# Designing a minibinder for a DUF1871 family protein

The target is a small DUF1871 family protein from Pseudomonadota.

Target sequence: MTTPQVEAVARVLAEWNPLGDAAKKVTDLDGYRVEAADIVFGLKIRGDSVSLEKHVMDVLNQAFELKLDPQSCAGPAKKIAAVLAEKD

The starting binder has 94 residues: SALERNMILYLEADEDGNEIYELRVRIEPTGEANGITTYTFEFEDEDGEEKTVTIRMTRDEFIEAREELMENATSPGDIEAILEDRAEELAAAQ

A model of the two together, with the target as the first chain:
């Protein structure tokens, strides 16, 4: 079920922690594993139609009704790209 | 608000591959006990009718359900069928 790619992306999301203190209120957060899985699997469908920072933004804003912009997601997206290339 | 675990499904492109439909599935987790959370999935079918499915599952089962939807759903009818089959399967196992 959970792949090395999903685990690596989850660590990037957890380090970034876009929910901040609100993360304590998400009882099933599990280190952002759900959102990491969405990012990895959603890339297979969206592919070239979306930049990675927009994809990351879309997944998190949709999941938690956040107001992230692409600039705030650029750093984490770069790290995600690196770990996905490494785990390929 | 911050408790929702929503997802977007990128459903079938048309035969020409020009467009992927985006369908939002609202998912509200409520009441966690013993590692099991109640998830209510809400989405519109092709006729615009609101559909809901409520499933009690572990977080691993929830991730599995999301993956199955992303891989296998091609329409809102598929979404309902997949979720209801999982709801029956999990209820029978409990």

The site on the target is mostly helical. Nonpolar Val34, Ala37, Phe41 and Ile45 lie around the charged Asp38, flanked by an acidic loop carrying Asp28 and Asp30 and by a helix bearing Gln62, Ala63 and Phe64. The binder meets this surface mainly with its first strand and first helix.

All structures and binding outcomes here are computed predictions, and none comes from an experiment. Each design makes one or more replacements in the best design so far and is compared with it.

## The binder helix and its neighbors

What do N6L and D60I do together? Binder Asn6, on the first strand, hydrogen-bonds to the backbone of target Gln62, while binder Asp60, on the first helix, forms a salt bridge with target Arg33.

Prediction: The design comes out behind and is set aside. It has no reliable placement on the target. Losing polar contacts may be the cause, but neither replacement can be blamed individually.

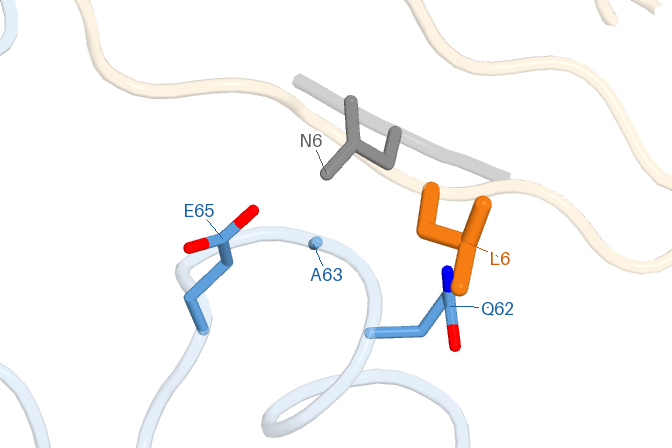
N6L, overlaid on the earlier pose near target Gln62, Ala63 and Glu65, with the old side chain gray, the new one orange and target residues blue. Throughout, dashed lines are the polar contacts of just the one model drawn; the text goes by what most predictions agree on, which may be fewer bonds.

How does F62Y fare? It adds a hydroxyl to binder Phe62, a first-helix ring resting against target Val34.

Prediction: A loss, so phenylalanine stays. The binding arrangement becomes uncertain, perhaps because a hydroxyl is costly to bury beside valine, whose side chain offers no hydrogen bond.

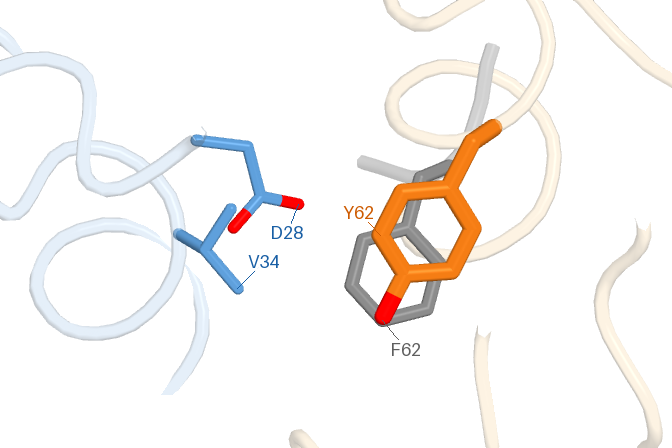
F62Y beside target Asp28 and Val34.

What follows from T37S and R59S? Binder Thr37, on the third strand, has no consistent target contact. Binder Arg59, on the first helix, bonds to the backbone of target Asp28 and pairs with target Asp30.

Prediction: This design comes out ahead, and both serines are carried forward. Ser37 makes no lasting contact and Ser59 only grazes target Arg33. However, binder Ile63 now reaches target Phe41, binder Glu67 pairs with target Lys44, and binder Glu4 no longer sits near the like-charged target Glu65. These indirect changes may outweigh the contacts given up.

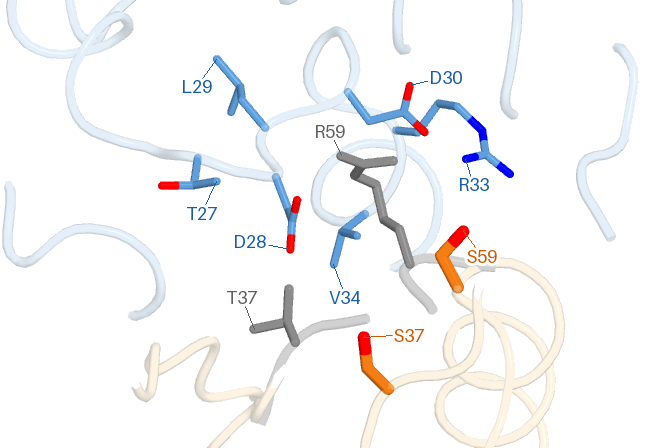
R59S and T37S with target Asp28, Asp30 and Arg33.

What happens with I63S? Binder Ile63 lies on the first helix against target Arg33 and Phe41.

Prediction: A large loss, with no dependable pose, and isoleucine is retained. Small, polar serine probably cannot cover the surface that the branched hydrocarbon buries.

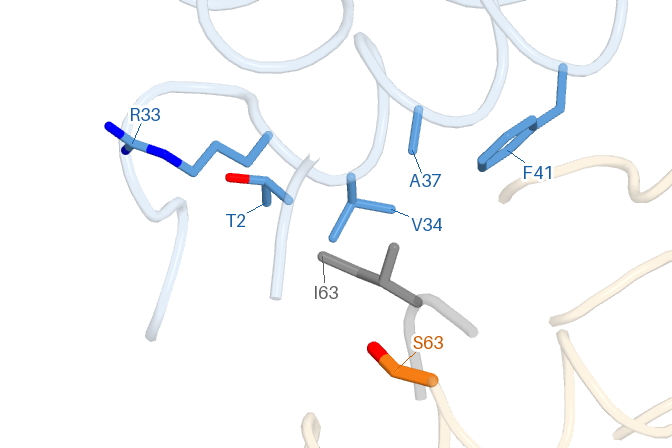
I63S among target Arg33, Val34, Ala37 and Phe41.

And R66Y, one helical turn along? Binder Arg66 touches target Val34 and forms a salt bridge with target Asp38.

Prediction: A large gain makes this the best design so far. Tyr66 hydrogen-bonds to target Asp38 and lies against both it and Phe41. The binder shifts, settling its Arg5 against target Glu35, Ala63 and Phe64. Tyrosine plausibly suits this mixed patch because it gives the acid a partner while offering a ring to the aromatic neighbor.

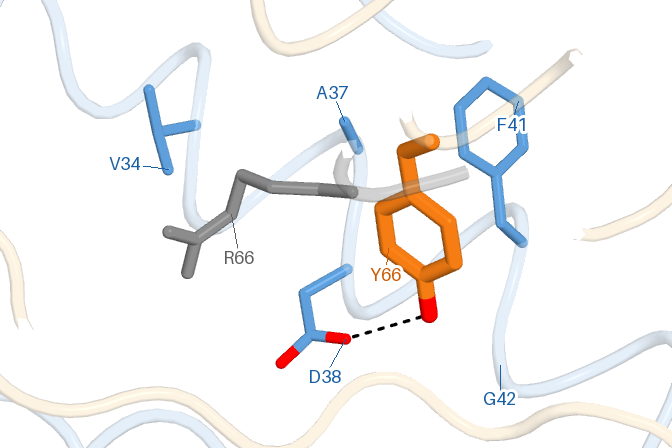
R66Y with target Val34, Asp38 and Phe41.

## Around target Asp38

What comes of L9N with E64I? Binder Leu9, on the first strand, just brushes target Asp38. Binder Glu64, on the first helix, touches target Met1 and bonds to its backbone.

Prediction: The pair comes out behind and is dropped. Asn9 gains a hydrogen bond to target Asp38, but Ile64 has no regular partner. Binder Tyr10 also loses its packing against target Arg46, as does binder Ile20 against target Ile45. The new bond apparently does not repay these losses.

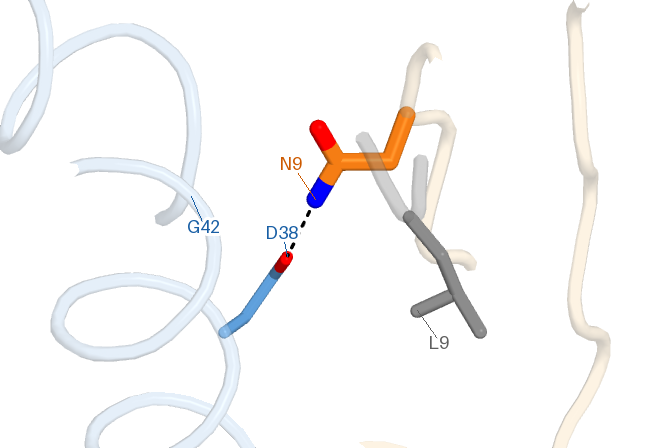
L9N near target Asp38 and Gly42.

Suppose the first strand takes M7H and L9Y: what changes? Binder Met7 lies against target Val34 and Asp38, while binder Leu9 only skims that aspartate.

Prediction: A loss, and neither is kept. His7 hydrogen-bonds to target Glu35 and Asp38, and binder Tyr9 presses against the latter, yet binder Tyr66 loses its own bond to that acid. The newcomers may compete for a partner already well served, so extra contacts need not help.

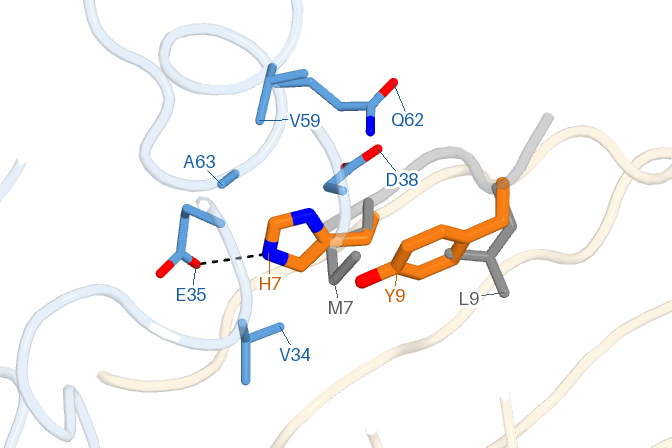
M7H and L9Y with target Val34, Glu35, Asp38 and Ala63.

Where do Y66T and E67V lead? Both binder residues touch target Phe41 from the first helix, and the tyrosine also bonds to target Asp38.

Prediction: The design falls far behind and is discarded. Val67 still meets target Phe41, but binder Thr66 scarcely reaches target Ala37, and binder Asp60 approaches the like-charged target Glu7. The missing tyrosine is the likeliest cause, although the pairing prevents a firm assignment.

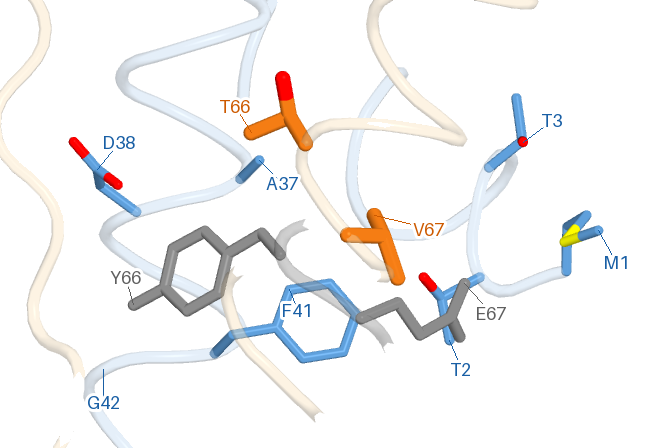
Y66T and E67V facing target Ala37, Asp38 and Phe41.

What about R5N with M7V on the first strand? Binder Arg5 forms salt bridges with target Asp28 and Glu35 and rests on target Ala63 and Phe64. Binder Met7 covers target Val34 and Asp38.

Prediction: The loss is large, so both original residues remain. No trustworthy pose emerges. Asparagine lacks arginine's charge and both new side chains are shorter, which may leave this end of the strand unanchored.

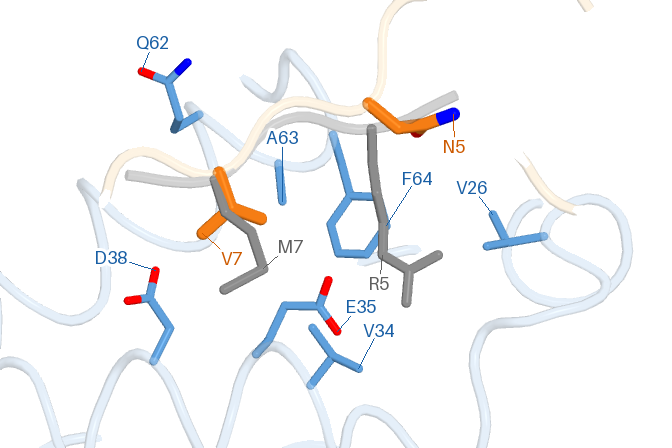
R5N and M7V, overlaid on the earlier pose, with target Val34, Glu35, Asp38 and Phe64.

## The binder sheet and the rim of the site

How does the binder respond to E12P and A87R? Its Glu12, on the first strand, leans on target Ile45, while its Ala87, on the second helix, has no stable target contact.

Prediction: A gain, and both replacements join the best design so far. Pro12 only lightly meets target Ile45 and binder Arg87 finds no consistent partner, but binder Met70 now rests against that isoleucine. Methionine may suit this nonpolar spot better than glutamate, though the contacts do not show which replacement is responsible.

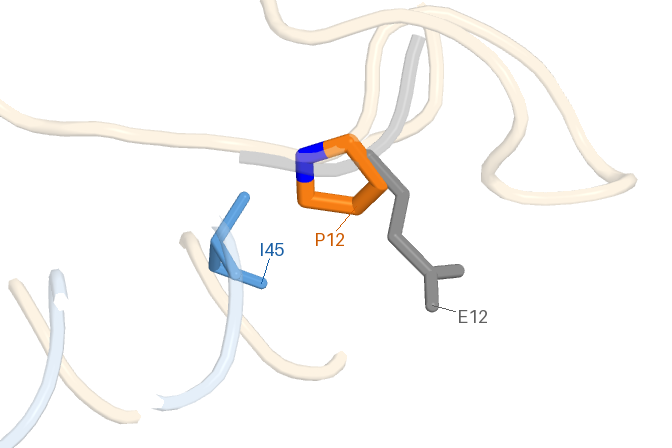
E12P beside target Ile45.

What is the effect of I8Q and L11F, both on the first strand? Binder Ile8 sits against target Gln62, and binder Leu11 grazes target Ile45.

Prediction: This pair comes out behind and is not adopted. Gln8 makes only glancing contact with target Asp38 and Gln62, and binder Phe11 still just grazes target Ile45. Binder Ile20 also leaves target Arg46. Looser packing along the sheet is a plausible explanation.

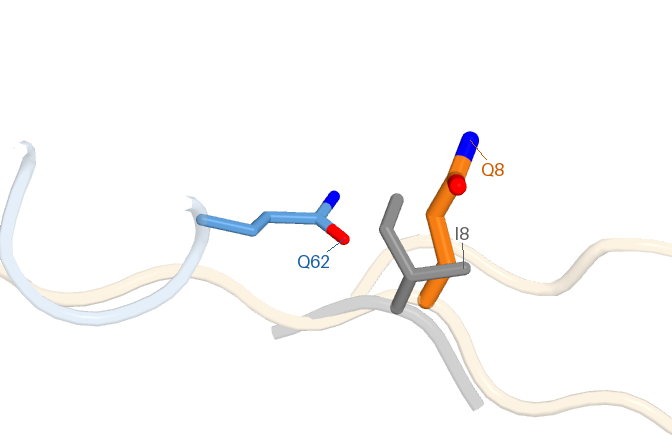
I8Q next to target Gln62.

Does Y39L change anything? Binder Tyr39, on the third strand, now has only marginal contact with target Val34.

Prediction: Essentially no change, and tyrosine stays. Leu39 makes no persistent contact, and binder Ser59 loses a hydrogen bond to target Arg33. Neither interaction seems to carry much weight.

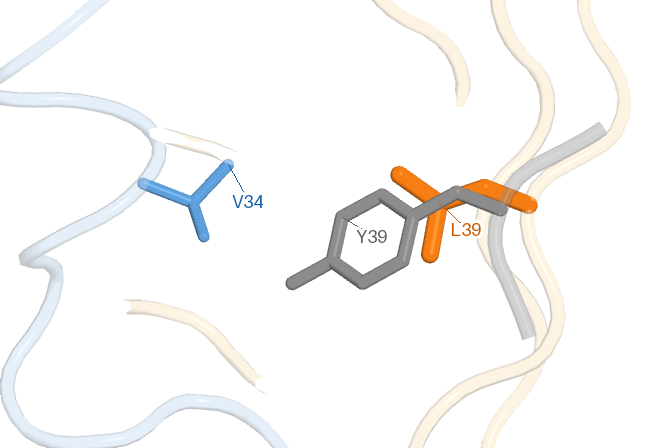
Y39L near target Val34.

What do P29S and D60E bring? Binder Pro29, in a loop, touches target Asp28. Binder Asp60 bonds to target Thr2 and pairs with target Arg33, but lies near the acidic target Glu7.

Prediction: The design comes out about level and is not carried forward. Ser29 hydrogen-bonds to target Thr27, binder Ser59 settles against target Asp30, and binder Glu60 merely brushes target Met1 and Thr2. Lost attractions may be offset by the new contacts and by relief from repulsion.

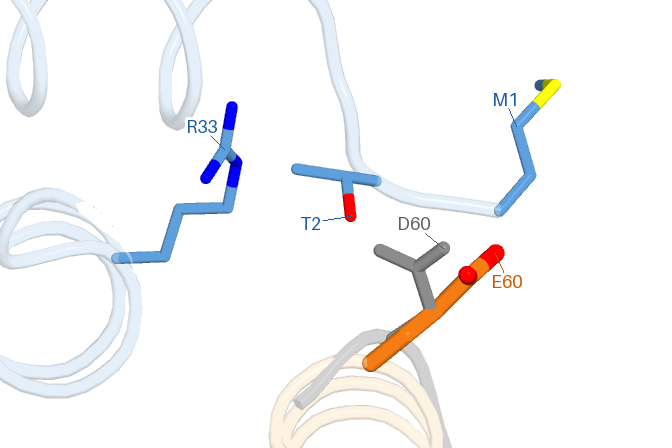
D60E with target Met1, Thr2 and Arg33.

## Opposite target Phe41 and Gln62

What does Y66R do in the present binder? It returns arginine to the place where binder Tyr66 bonds to target Asp38 and touches target Phe41.

Prediction: It comes out far behind, and tyrosine is kept. Arg66 regains target Val34 and the salt bridge with target Asp38, but binder Met7 loses both of those residues and binder Tyr10 leaves target His55. Charge pairing here seems unable to replace the broader fit that tyrosine supports.

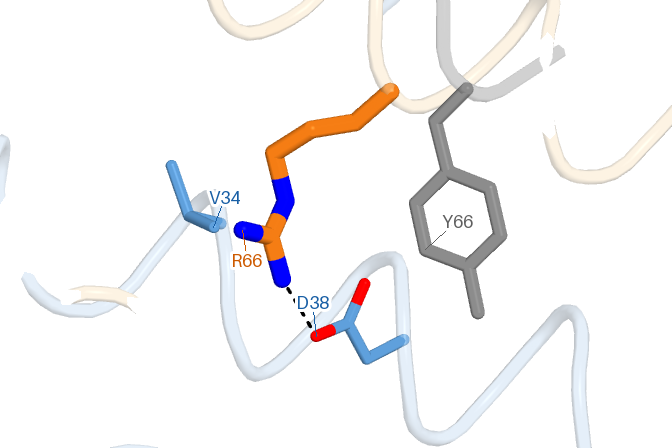
Y66R with target Val34 and Asp38, the earlier binder overlaid on the new pose.

How does N6T compare? At this stage, binder Asn6 forms a backbone-to-backbone hydrogen bond with target Ala63.

Prediction: The two designs are about even, so asparagine remains. Threonine makes the same bond. A main-chain contact can survive a side-chain change, which probably explains the tolerance, though the earlier pair containing N6L cautions against assuming that any residue will do.

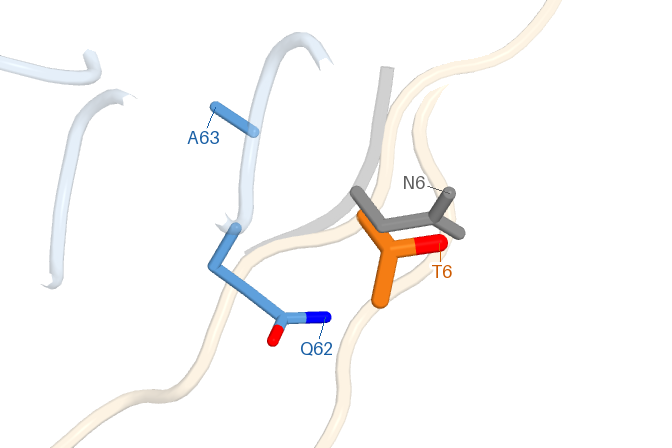
N6T alongside target Gln62 and Ala63.

What of a different ring, Y66W? Binder Tyr66 lies across target Asp38 and Phe41, hydrogen-bonding to the former.

Prediction: A large loss follows, leaving tyrosine in place. Trp66 touches target Ala37, Asp38 and Phe41 but lacks the hydrogen bond, and binder Tyr10 loses target Gly42, Ile45 and His55. The bulkier ring may push the neighboring strand away, suggesting that size and hydrogen-bond geometry matter along with aromatic character.

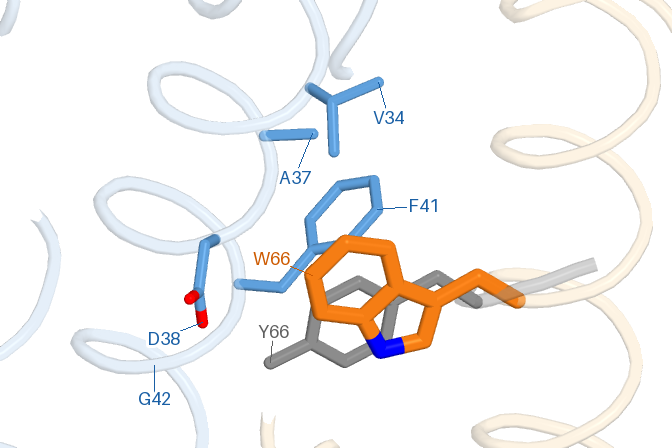
Y66W among target Ala37, Asp38, Phe41 and Gly42.

What results from I8Y with D60N? Binder Ile8 contacts target Gln62, while binder Asp60 engages target Thr2 and Arg33 close to target Glu7.

Prediction: Little changes, and the best design so far stands. Tyr8 still rests on target Gln62, and binder Asn60 hydrogen-bonds to target Arg33 as binder Ser59 lets go of it. Binder Tyr10 also reaches target Asp38. These look like comparable contacts, though opposing effects could be cancelling.

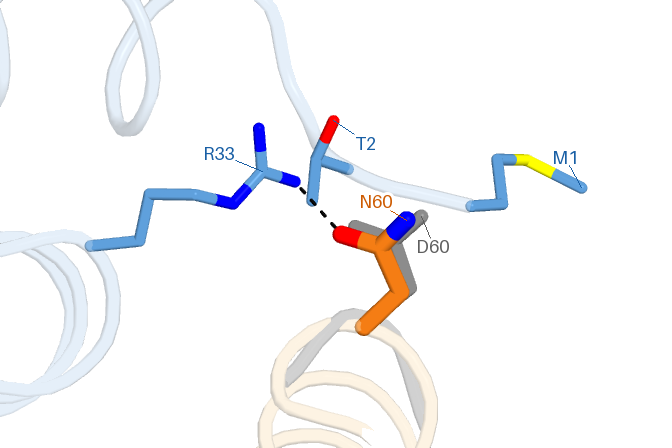
D60N with target Met1, Thr2 and Arg33.

And I8R alone? It puts a positive charge where binder Ile8 meets target Gln62.

Prediction: A loss, so isoleucine stays. Arg8 keeps contact with target Gln62 and binder Leu3 gains target Val26, but binder Ile20 parts from target Arg46. That contact also vanishes in the design containing I8Q, hinting that flexible polar residues here disturb the sheet's fit.

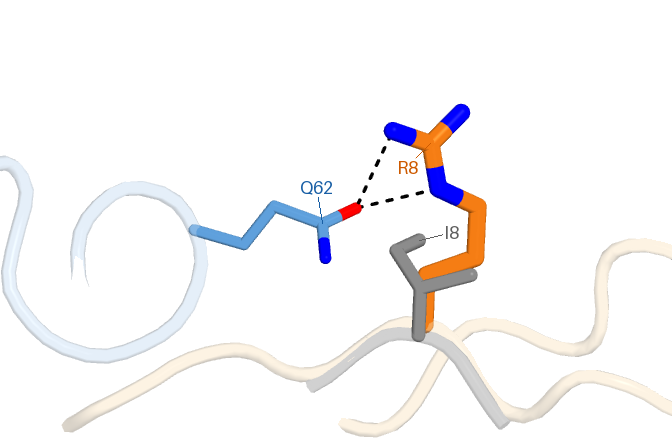
I8R beside target Gln62.

## The whole interface

The best design overall carries E12P, T37S, R59S, R66Y and A87R. It comes out far ahead of the start in the prediction, with a confidently modelled interface.

Final sequence: SALERNMILYLPADEDGNEIYELRVRIEPTGEANGISTYTFEFEDEDGEEKTVTIRMTSDEFIEAYEELMENATSPGDIEAILEDRREELAAAQ

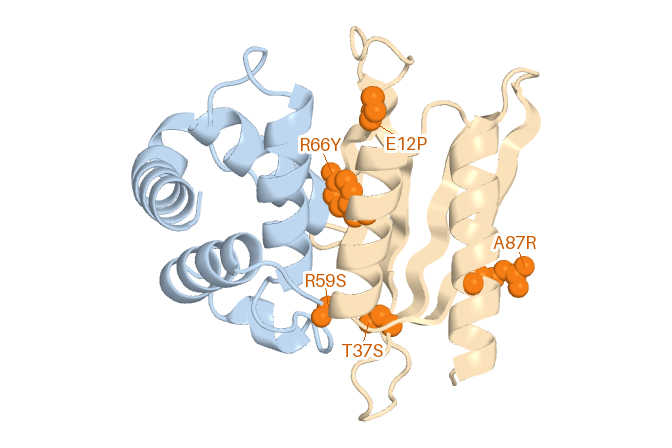
The final complex, with the target pale blue, the binder pale orange and side chains that differ from the start as orange spheres.

What, then, does this target want? On the binder helix, the predictions most clearly favor Tyr66, which combines a hydrogen bond to target Asp38 with ring contact to target Phe41. They favor nonpolar neighbors too: binder Ile63 against target Ala37 and Phe41, and binder Phe62 against target Val34.

On the binder's first strand, they favor long, positive Arg5 facing target Asp28 and Glu35 together with nonpolar Met7, although that evidence comes from paired replacements. Binder position 8 suits isoleucine, and possibly tyrosine, against target Gln62. Binder Tyr10, Ile20 and Met70 cover target Ile45 in the model, but are never themselves replaced. Binder positions 6, 29, 39 and 60 accept some variation, and the serines at 37 and 59, like Pro12 with Arg87, are supported only as pairs.

The predictions argue against arginine or tryptophan at binder position 66, serine at 63, tyrosine at 62 and arginine at 8. They also favor preserving the existing fit around target Asp38 over adding hydrogen bonds to it at the expense of neighboring contacts.